DNA polymerase IV of Bacillus anthracis belongs to the Y family of polymerases, known for copying damaged DNA. Its UmuC domain is the target here, and the binding site is an extended surface of helices, strands and loops, with hydrophobic patches among charged residues.

Target sequence: ILHVDMNCFFASVEIAHDSSLQGKPLAVAGNEKERKGIIITCSYEAREYGIRTTMPLWEAKRLCPQLIVRRPNFTLYREASFQMFQILSRFTEKIQPVSIDEGYLDITDCYALGSPLEIAKMIQQALLTELQLPCSIGIAPNLFLAKTASDMKKPLGITVLRKRDIPEMIWPLPVGAMHGIG

Starting 65-residue minibinder: QHVVSELDVTQLFGRTMNRRLDWIEGRLLEMLERGEISQGSVDDFREIRQEFADFYVQLEAEARQ

Co-folded model of the target and the binder:
């Protein structure tokens, strides 16, 4: 089982649409004026300044005066999600969509394409090359472990988990590392 | 069943966004109660939620023809 989880999806889609944003701190947020806007999501570059979802935009700009702000573009996000699943379906028919930016792939019948790790690298590279969208991928024997594995390295992580790895790799992780479960 | 359709993506988008926007609004209401933000911030976020709701109505209609 693979779990594919797009990294900072809304922000990454904005950057893919406008390449001048690459490498710059970006937030998808509300109104810049009158100190009302709230951070919905932000790029990894913005996170390095301590910017987080729900932070007031005025506070985010205090931490990062060069922060670029975009209002949500739902058309772009929906289209990118569809394109992501179209790319994934080139590897297997056994796809379980979980959200707009994540899904499970059952690759048990795909050994002609390569090892699970090689397939995960091909998927990550395809999404980067064709959509300019980074993802993290978890590889595990079941859905739960695959989801857990994908949360362990971000961005652009590929993590393999086996059942015997649970005590050493999972239990020390903070609750926040298991986003998307709860 | 083998290919994720536009309708499947549309429905998934609606569920995902509503869940995420609900979580954010819940956090903002707690922050408002604690005096960390103003009602204006909650109102601004609710305008974004309305923009999504309007978008989703249009998107769902297009997906059904």
């Amino acid at each position: 089982i693979l779990h594919v989880d797009m990294n900072c999806f809304f922000a990454s889609v904005e950057i893919a649409h406008d390449s001048s944003l690459q490498g710059k701190p970006l937030a998808v947020a509300g109104n810049e004026k009158e100190r009302k806007g709230i951070i919905i999501t932000c790029s990894y570059e913005a996170r390095e300044y301590g910017i987080r979802t729900t932070m007031p935009l005025w506070e985010a700009k205090r931490l990062c005066p060069q922060l670029i702000v975009r209002r949500p573009n739902f058309t772009l996000y929906r289209e990118a999600s569809f394109q992501m699943f179209q790319i994934l379906s080139r590897f297997t028919e056994k796809i379980q969509p979980v959200s707009i930016d994540e899904g499970y792939l059952d690759i048990t019948d795909c050994y002609a394409l390569g090892s699970p790790l090689e397939i995960a690298k091909m998927i990550q590279q395809a999404l980067l090359t064709e959509l300019q969208l980074p993802c993290s991928i978890g590889i595990a024997p079941n859905l739960f472990l695959a989801k857990t594995a994908s949360d362990m390295k971000k961005p652009l992580g590929i993590t393999v988990l086996r059942k015997r790895d649970i005590p050493e790799m999972i239990w020390p992780l903070p609750v926040g590392a298991m986003h998307g479960i709860g | 069943q083998h290919v994720v359709s536009e309708l499947d993506v549309t429905q998934l988008f609606g569920r995902t966004m509503n869940r995420r926007l609900d979580w954010i609004e819940g956090r903002l209401l707690e922050m408002l109660e604690r005096g960390e933000i103003s009602q204006g911030s909650v109102d601004d976020f609710r305008e974004i939620r309305q923009e999504f709701a309007d978008f989703y109505v249009q998107l769902e209609a297009e997906a059904r023809q």

The binder meets this site with an N-terminal loop and two helices. The loop lies against target F85 and P97, the first helix runs from target F82 past I100 to I38, and the second returns from target K36 past F74 to R78. All structures and outcomes described here are computed, so each comparison reflects a predicted interface and not a measured affinity.

## Mutant T16D

Replacing binder T16, in the first helix, with aspartate gives slightly higher predicted affinity. Both side chains rest against target S99 and I100 and hydrogen-bond to the I100 backbone. A carboxylate may be the better partner for that backbone, but it also lies near the negative charge of target D101, so the contacts do not fully explain the gain. T16D is carried forward.

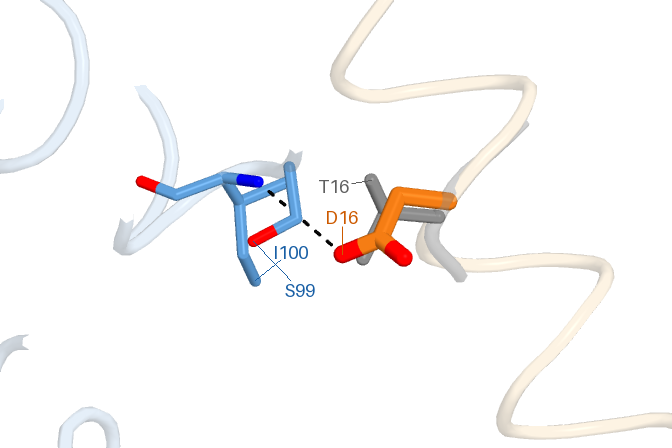
T16D is shown with the old side chain in gray, the new one in orange, and target S99 and I100 in blue. Throughout, dashed lines are the polar contacts of just the one model drawn; the text follows the consensus of the predictions, so the two can differ.

## Mutant L28W

With L28W, further along the first helix, predicted binding is far weaker than for the best design so far. Leucine sits against target I38, while tryptophan reaches both I38 and P56. Contacts shift elsewhere, with binder D44 leaving target K36 and binder V4 leaving target F85. The bulky indole may disturb the seating of the whole binder, and leucine is kept.

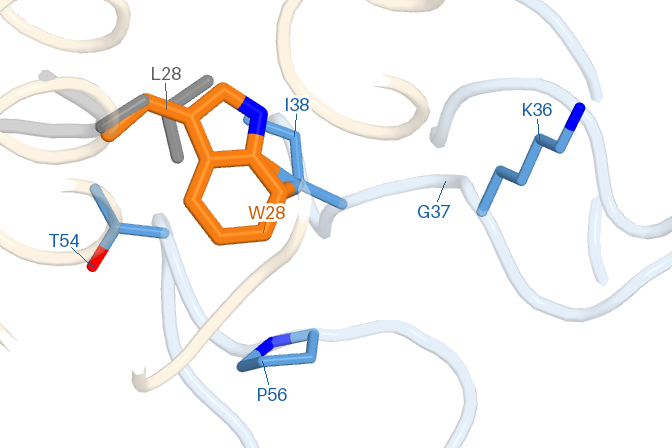
L28W is shown with target K36, G37, I38, T54 and P56.

## Mutant R20K

R20K leaves predicted affinity about the same. The arginine, midway along the first helix, touches target I100 and forms a salt bridge with target D101, whereas lysine only grazes D101 and target G180 and G182. The salt bridge therefore seems to contribute little net stability. The replacement is not adopted.

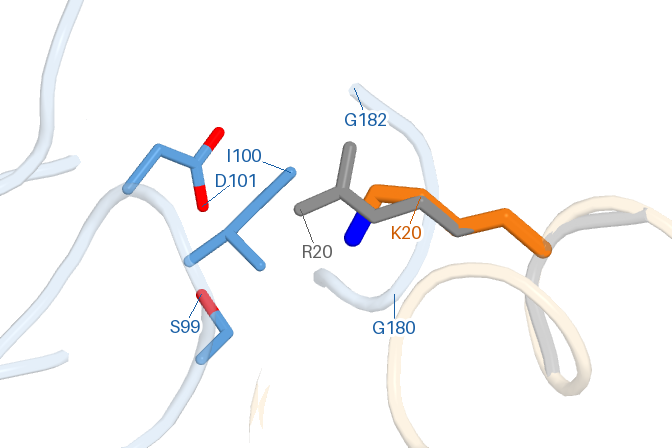
R20K appears beside target S99, I100, D101, G180 and G182.

## Mutant H2K

In the N-terminal loop, H2K is computed to be neutral. Histidine makes only marginal contact with target E93, and lysine remains similarly loose near target E93 and I95. The added positive charge forms no salt bridge with the glutamate, perhaps because the chain end is mobile. Histidine stays.

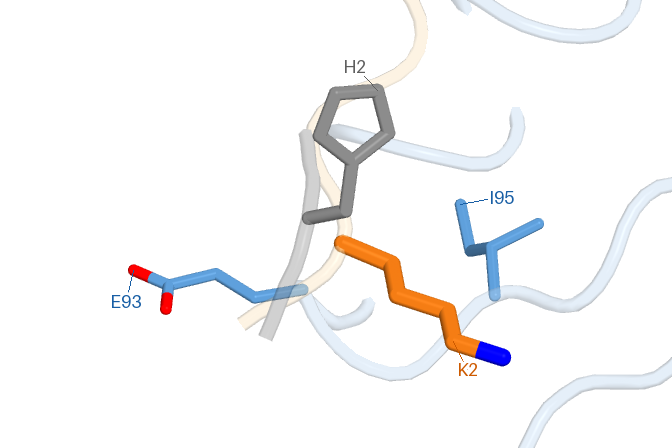
H2K is drawn with target E93 and I95.

## Mutant F52E

The second-helix replacement F52E is expected to hurt binding slightly. Both residues contact target F74, but glutamate puts a charged group where there was an aromatic ring. A carboxylate is costly to remove from water and likely makes a poorer neighbor for this hydrophobic surface. Phenylalanine is retained.

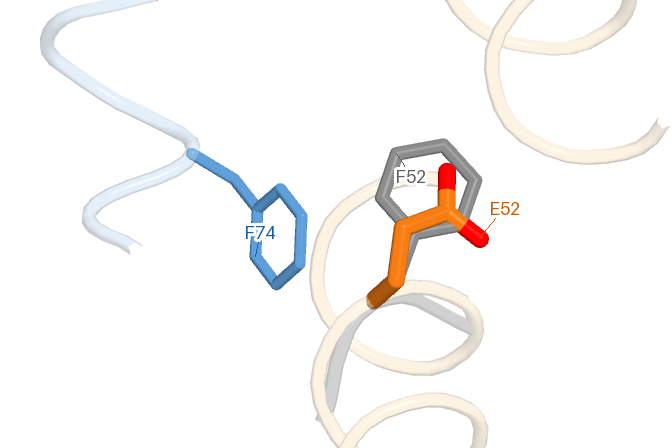
F52E is shown next to target F74.

## Mutant F55T

Predicted binding is stronger with F55T, also in the second helix. Phenylalanine spans target F74, T75 and R78, while the smaller threonine touches only F74. At the same time, binder F13 and I48 gain contact with target F74. One reading is that removing a large ring relieves crowding and lets the neighboring side chains settle. T16D/F55T becomes the best design so far.

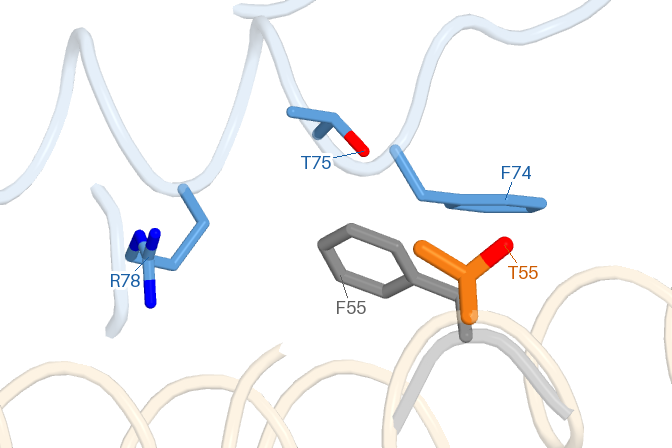
F55T is shown with target F74, T75 and R78.

## Mutant M31R

M31R, late in the first helix, makes no appreciable difference to predicted affinity. Methionine only brushes target T54 and P56, whereas arginine lies against T54 and hydrogen-bonds to it. Such a bond must compete with water, which may explain why it adds so little. Methionine is kept.

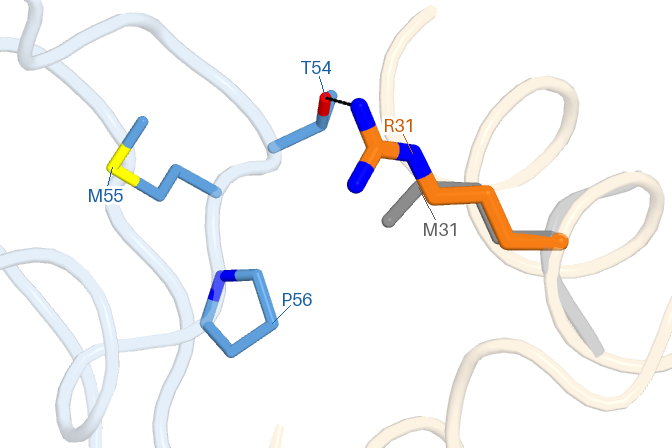
M31R appears with target T54, M55 and P56.

## Mutant S5T

Predicted binding is essentially unchanged by S5T in the binder loop. Serine and threonine both lie at the limit of contact with target F82. The replacement keeps the hydroxyl and adds a methyl group that apparently finds little to cover, and it is not carried forward.

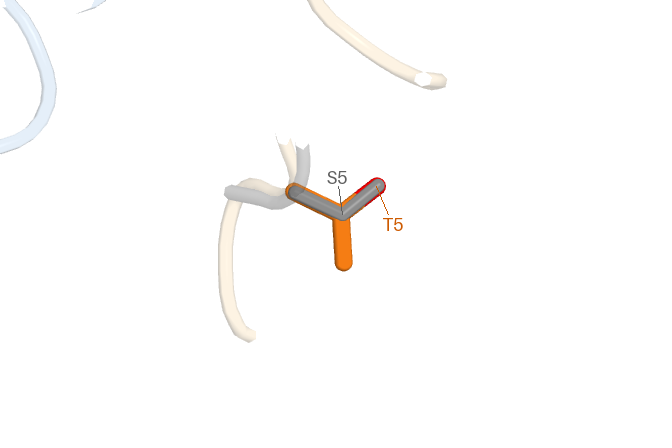
S5T is shown alone, with no target residue close enough to be drawn.

## Mutant I48T

The second-helix mutant I48T has about the same predicted affinity as the best design so far. Isoleucine contacts target I40 and F74. Threonine keeps F74, gives up I40 and hydrogen-bonds to target R71, so a polar interaction may compensate for the lost hydrophobic one. Isoleucine remains in place.

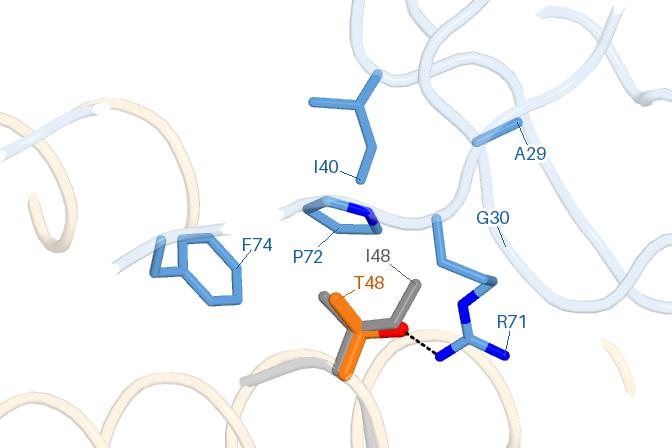
I48T is shown among target residues including I40, R71 and F74.

## Mutant V4P

The loop replacement V4P is computed to be slightly favorable. Valine touches target F85, I95 and P97. Proline retains F85 and P97, and the adjacent binder V3 now reaches target S89 and E93. Because proline restricts the backbone while remaining nonpolar, it may hold the loop in a shape suited to this patch. The best design so far is now V4P/T16D/F55T.

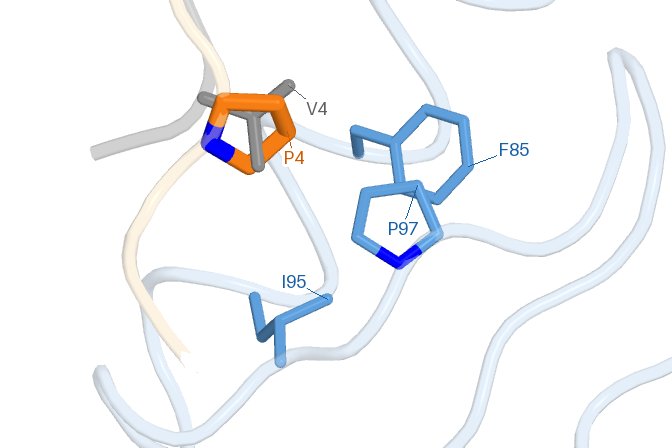
V4P is drawn with target F85, I95 and P97.

## Mutant R20L

With R20L in the first helix, predicted binding holds steady. Arginine's contact with target I100 and salt bridge to target D101 disappear, and leucine only skims target F10 and I40. Binder D16 is also no longer close to the like charge of D101, which could offset the loss. Together with the lysine mutant, this suggests that the salt bridge is dispensable. Leucine brings no advantage and is set aside.

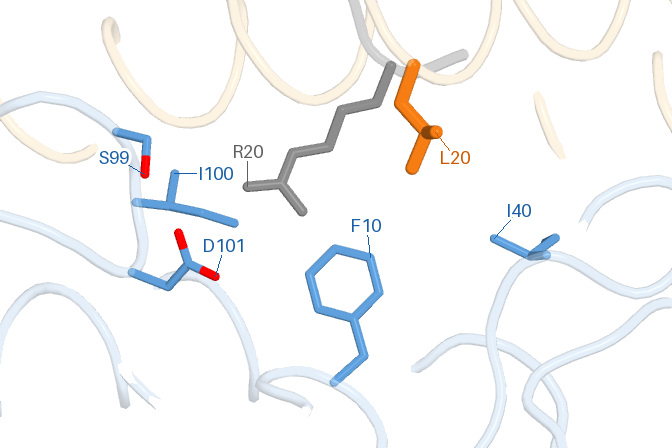
R20L is shown with target F10, I40, S99, I100 and D101.

## Mutant D16Q

Predicted affinity is slightly lower for D16Q. Glutamine still meets target S99 but loses aspartate's contact with target I100, including the hydrogen bond to its backbone. Removing the like-charge pairing with target D101 does not appear to make up for this. Since threonine and aspartate both make the bond, a short polar side chain probably fits this first-helix position best. Aspartate is retained.

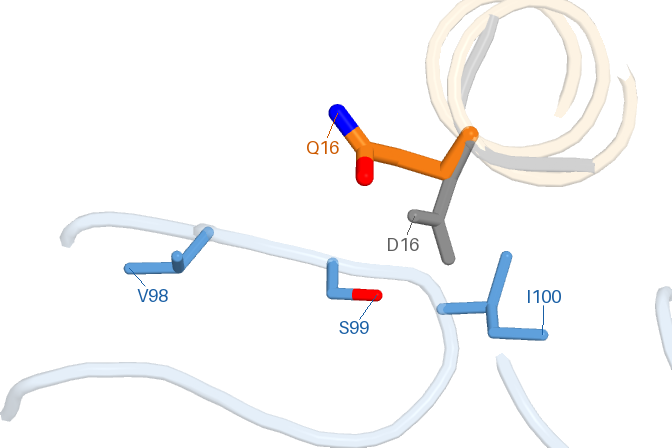
D16Q appears beside target V98, S99 and I100.

## Mutant E6L

E6L, at the start of the first helix, is expected neither to help nor to hurt. Glutamate touches target F82 and forms a salt bridge with target R78, but lies near acidic target E79. Leucine rests against R78 and F82, while binder E62 takes up a salt bridge with that arginine. These exchanges may cancel, and glutamate stays.

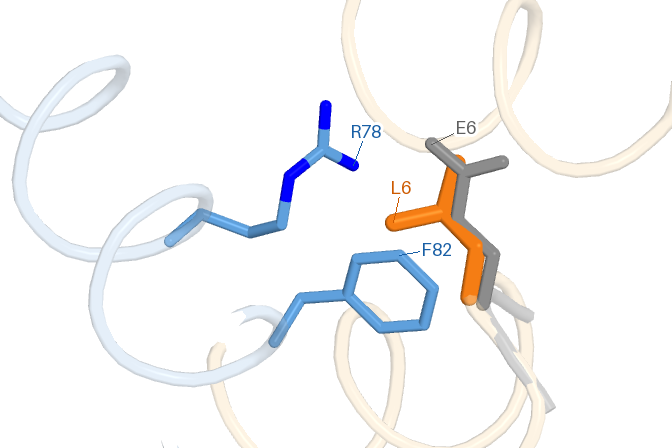
E6L is shown with target R78 and F82.

## Mutant Q1N

Shortening the first binder residue through Q1N has no evident effect on predicted binding. Glutamine has only glancing contact with target E93, K94 and I95, and asparagine with the first two. Neither amide seems to anchor the chain end, and the replacement is not kept.

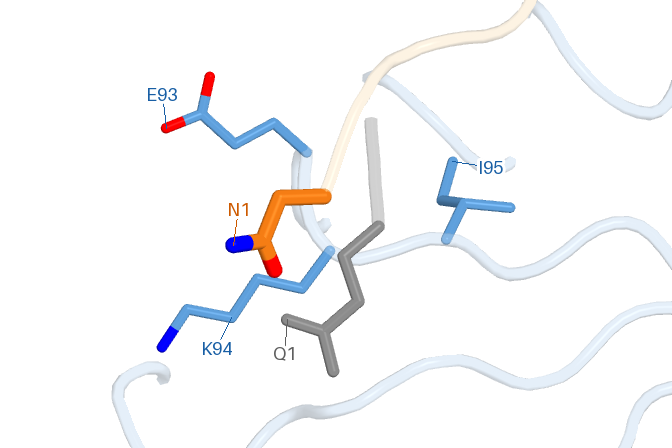
Q1N is drawn with target E93, K94 and I95.

## Mutant Q58E

For Q58E, late in the second helix, predicted affinity is about the same. Neither glutamine nor glutamate maintains contact with the target, consistent with a position where water can accommodate the added charge. Several contacts shift elsewhere without a net effect. Glutamine is retained.

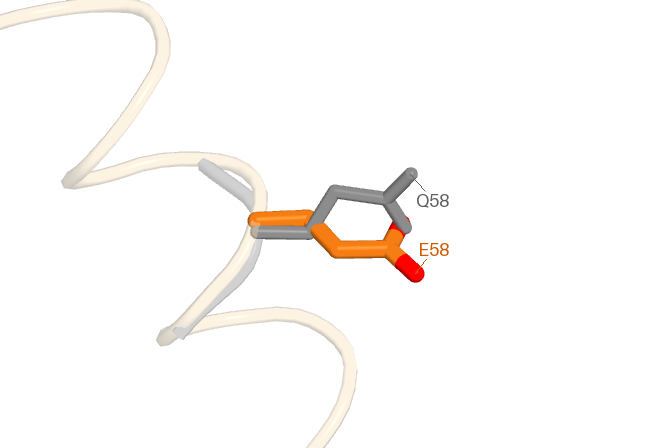
Q58E is shown with no target residue near enough to appear.

## Mutant V3S

The loop replacement V3S is computed to be neither favorable nor unfavorable. Valine lies against target S89 and E93, whereas serine scarcely reaches S89. The neighboring binder H2 gains a hydrogen bond to target E93, possibly making up for the smaller side chain. Valine is kept.

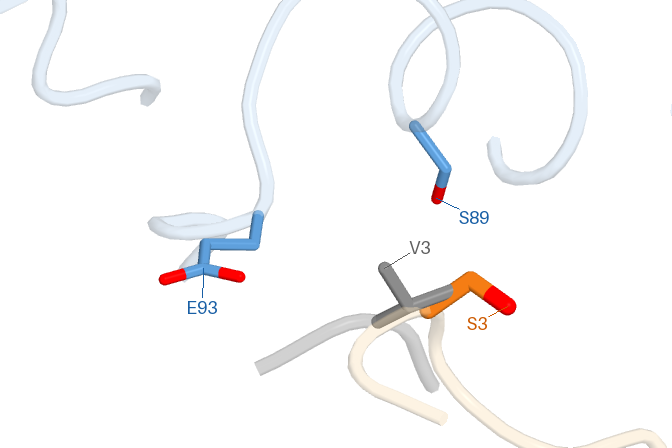
V3S appears with target S89 and E93.

## Mutant G40A

G40A, early in the second helix, leaves predicted binding much as it was. Glycine and alanine both make only slight contact with target K36. Alanine generally favors a helix more than glycine does, but no benefit is apparent at this interface, and glycine remains.

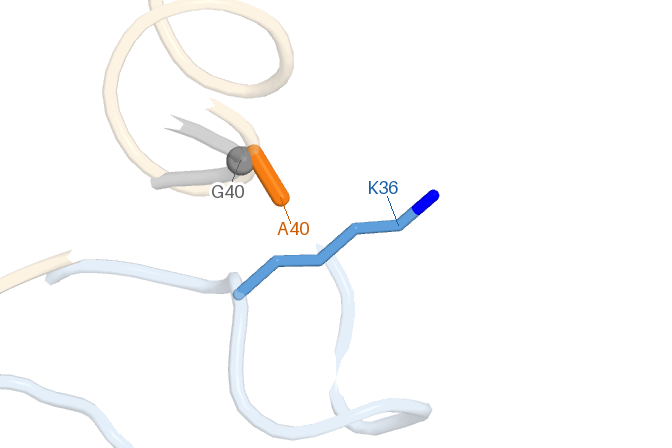
G40A is shown next to target K36.

## Mutant T10Q

Predicted affinity is little changed by T10Q in the first helix. Threonine hydrogen-bonds to target R78, and glutamine does the same despite its greater length. The flexible arginine can presumably adjust to either partner. The replacement is not adopted.

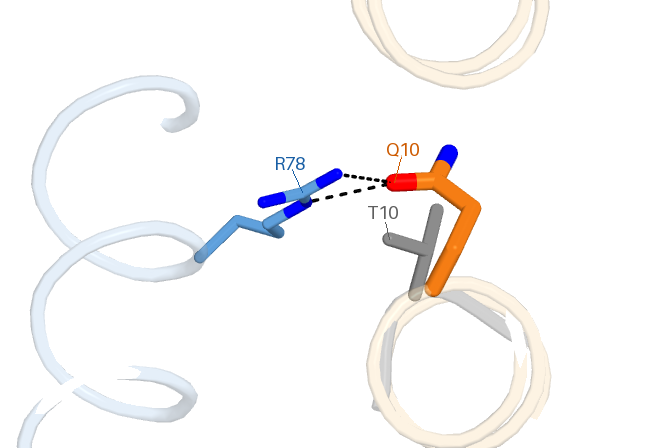
T10Q is drawn with target R78.

## Mutant E51Y

With E51Y in the second helix, predicted binding roughly matches that of the best design so far. Glutamate forms a salt bridge with target R71, while tyrosine lies against target R71 and F74. Contact through the aromatic ring seems to be worth about as much as the charge pair it replaces. Glutamate is kept.

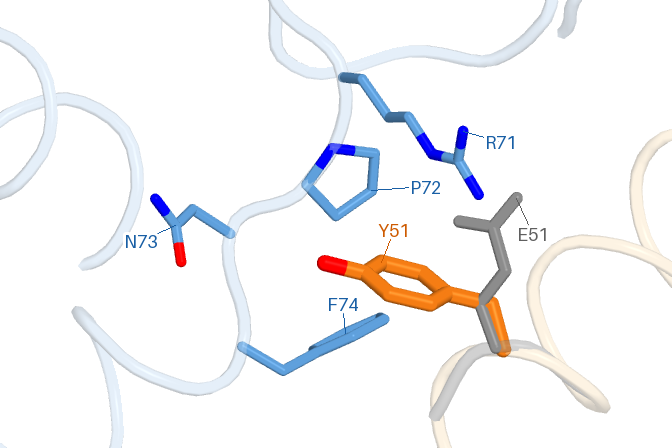
E51Y is shown with target R71, P72, N73 and F74.

## The resulting design

The best design overall is V4P/T16D/F55T. Its interface is modelled with confidence, and its predicted affinity is far higher than that of the starting design.

Final sequence: QHVPSELDVTQLFGRDMNRRLDWIEGRLLEMLERGEISQGSVDDFREIRQEFADTYVQLEAEARQ

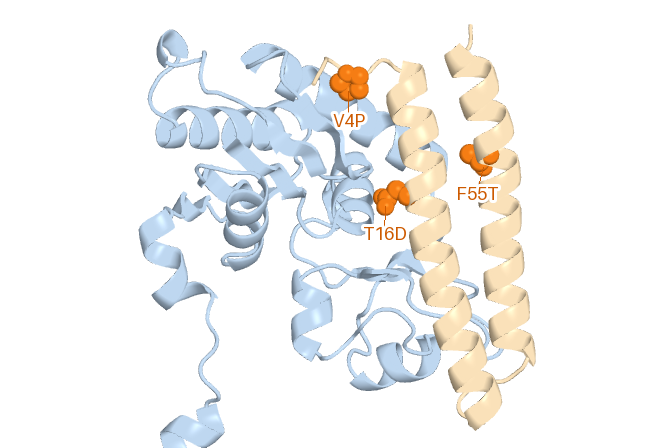
The final complex is shown with the target in pale blue, the binder in pale orange, and the side chains of V4P/T16D/F55T as orange spheres.

## What the predictions favor

The modelled interface rests on a strip of largely hydrophobic binder residues. P4, V9 and L12 cover the patch around target F82, F85 and P97. Binder F13, M17, I48, F52 and T55 gather around target F74, and binder I24 and L28 meet target I40 and I38. Binder S41 and D44 add hydrogen bonds to the backbone of target K36 and N31. Several of these positions are never varied, so their importance is inferred from structure alone.

Within the binder, the predictions favor threonine over phenylalanine at position 55 and, slightly, proline over valine at position 4. At position 16 they favor a short polar residue that hydrogen-bonds to the backbone of target I100, with aspartate narrowly ahead. They disfavor tryptophan in place of leucine at position 28 strongly, and glutamate in place of the ring at 52 or the longer glutamine at 16 mildly.

The salt-bridging residues at binder positions 6, 20 and 51 can each be replaced with little predicted effect, position 48 tolerates threonine, and the replacements tried at loosely contacting positions offer no gain. What this target appears to favor is nonpolar coverage of its hydrophobic patches, with side chains sized to the space available.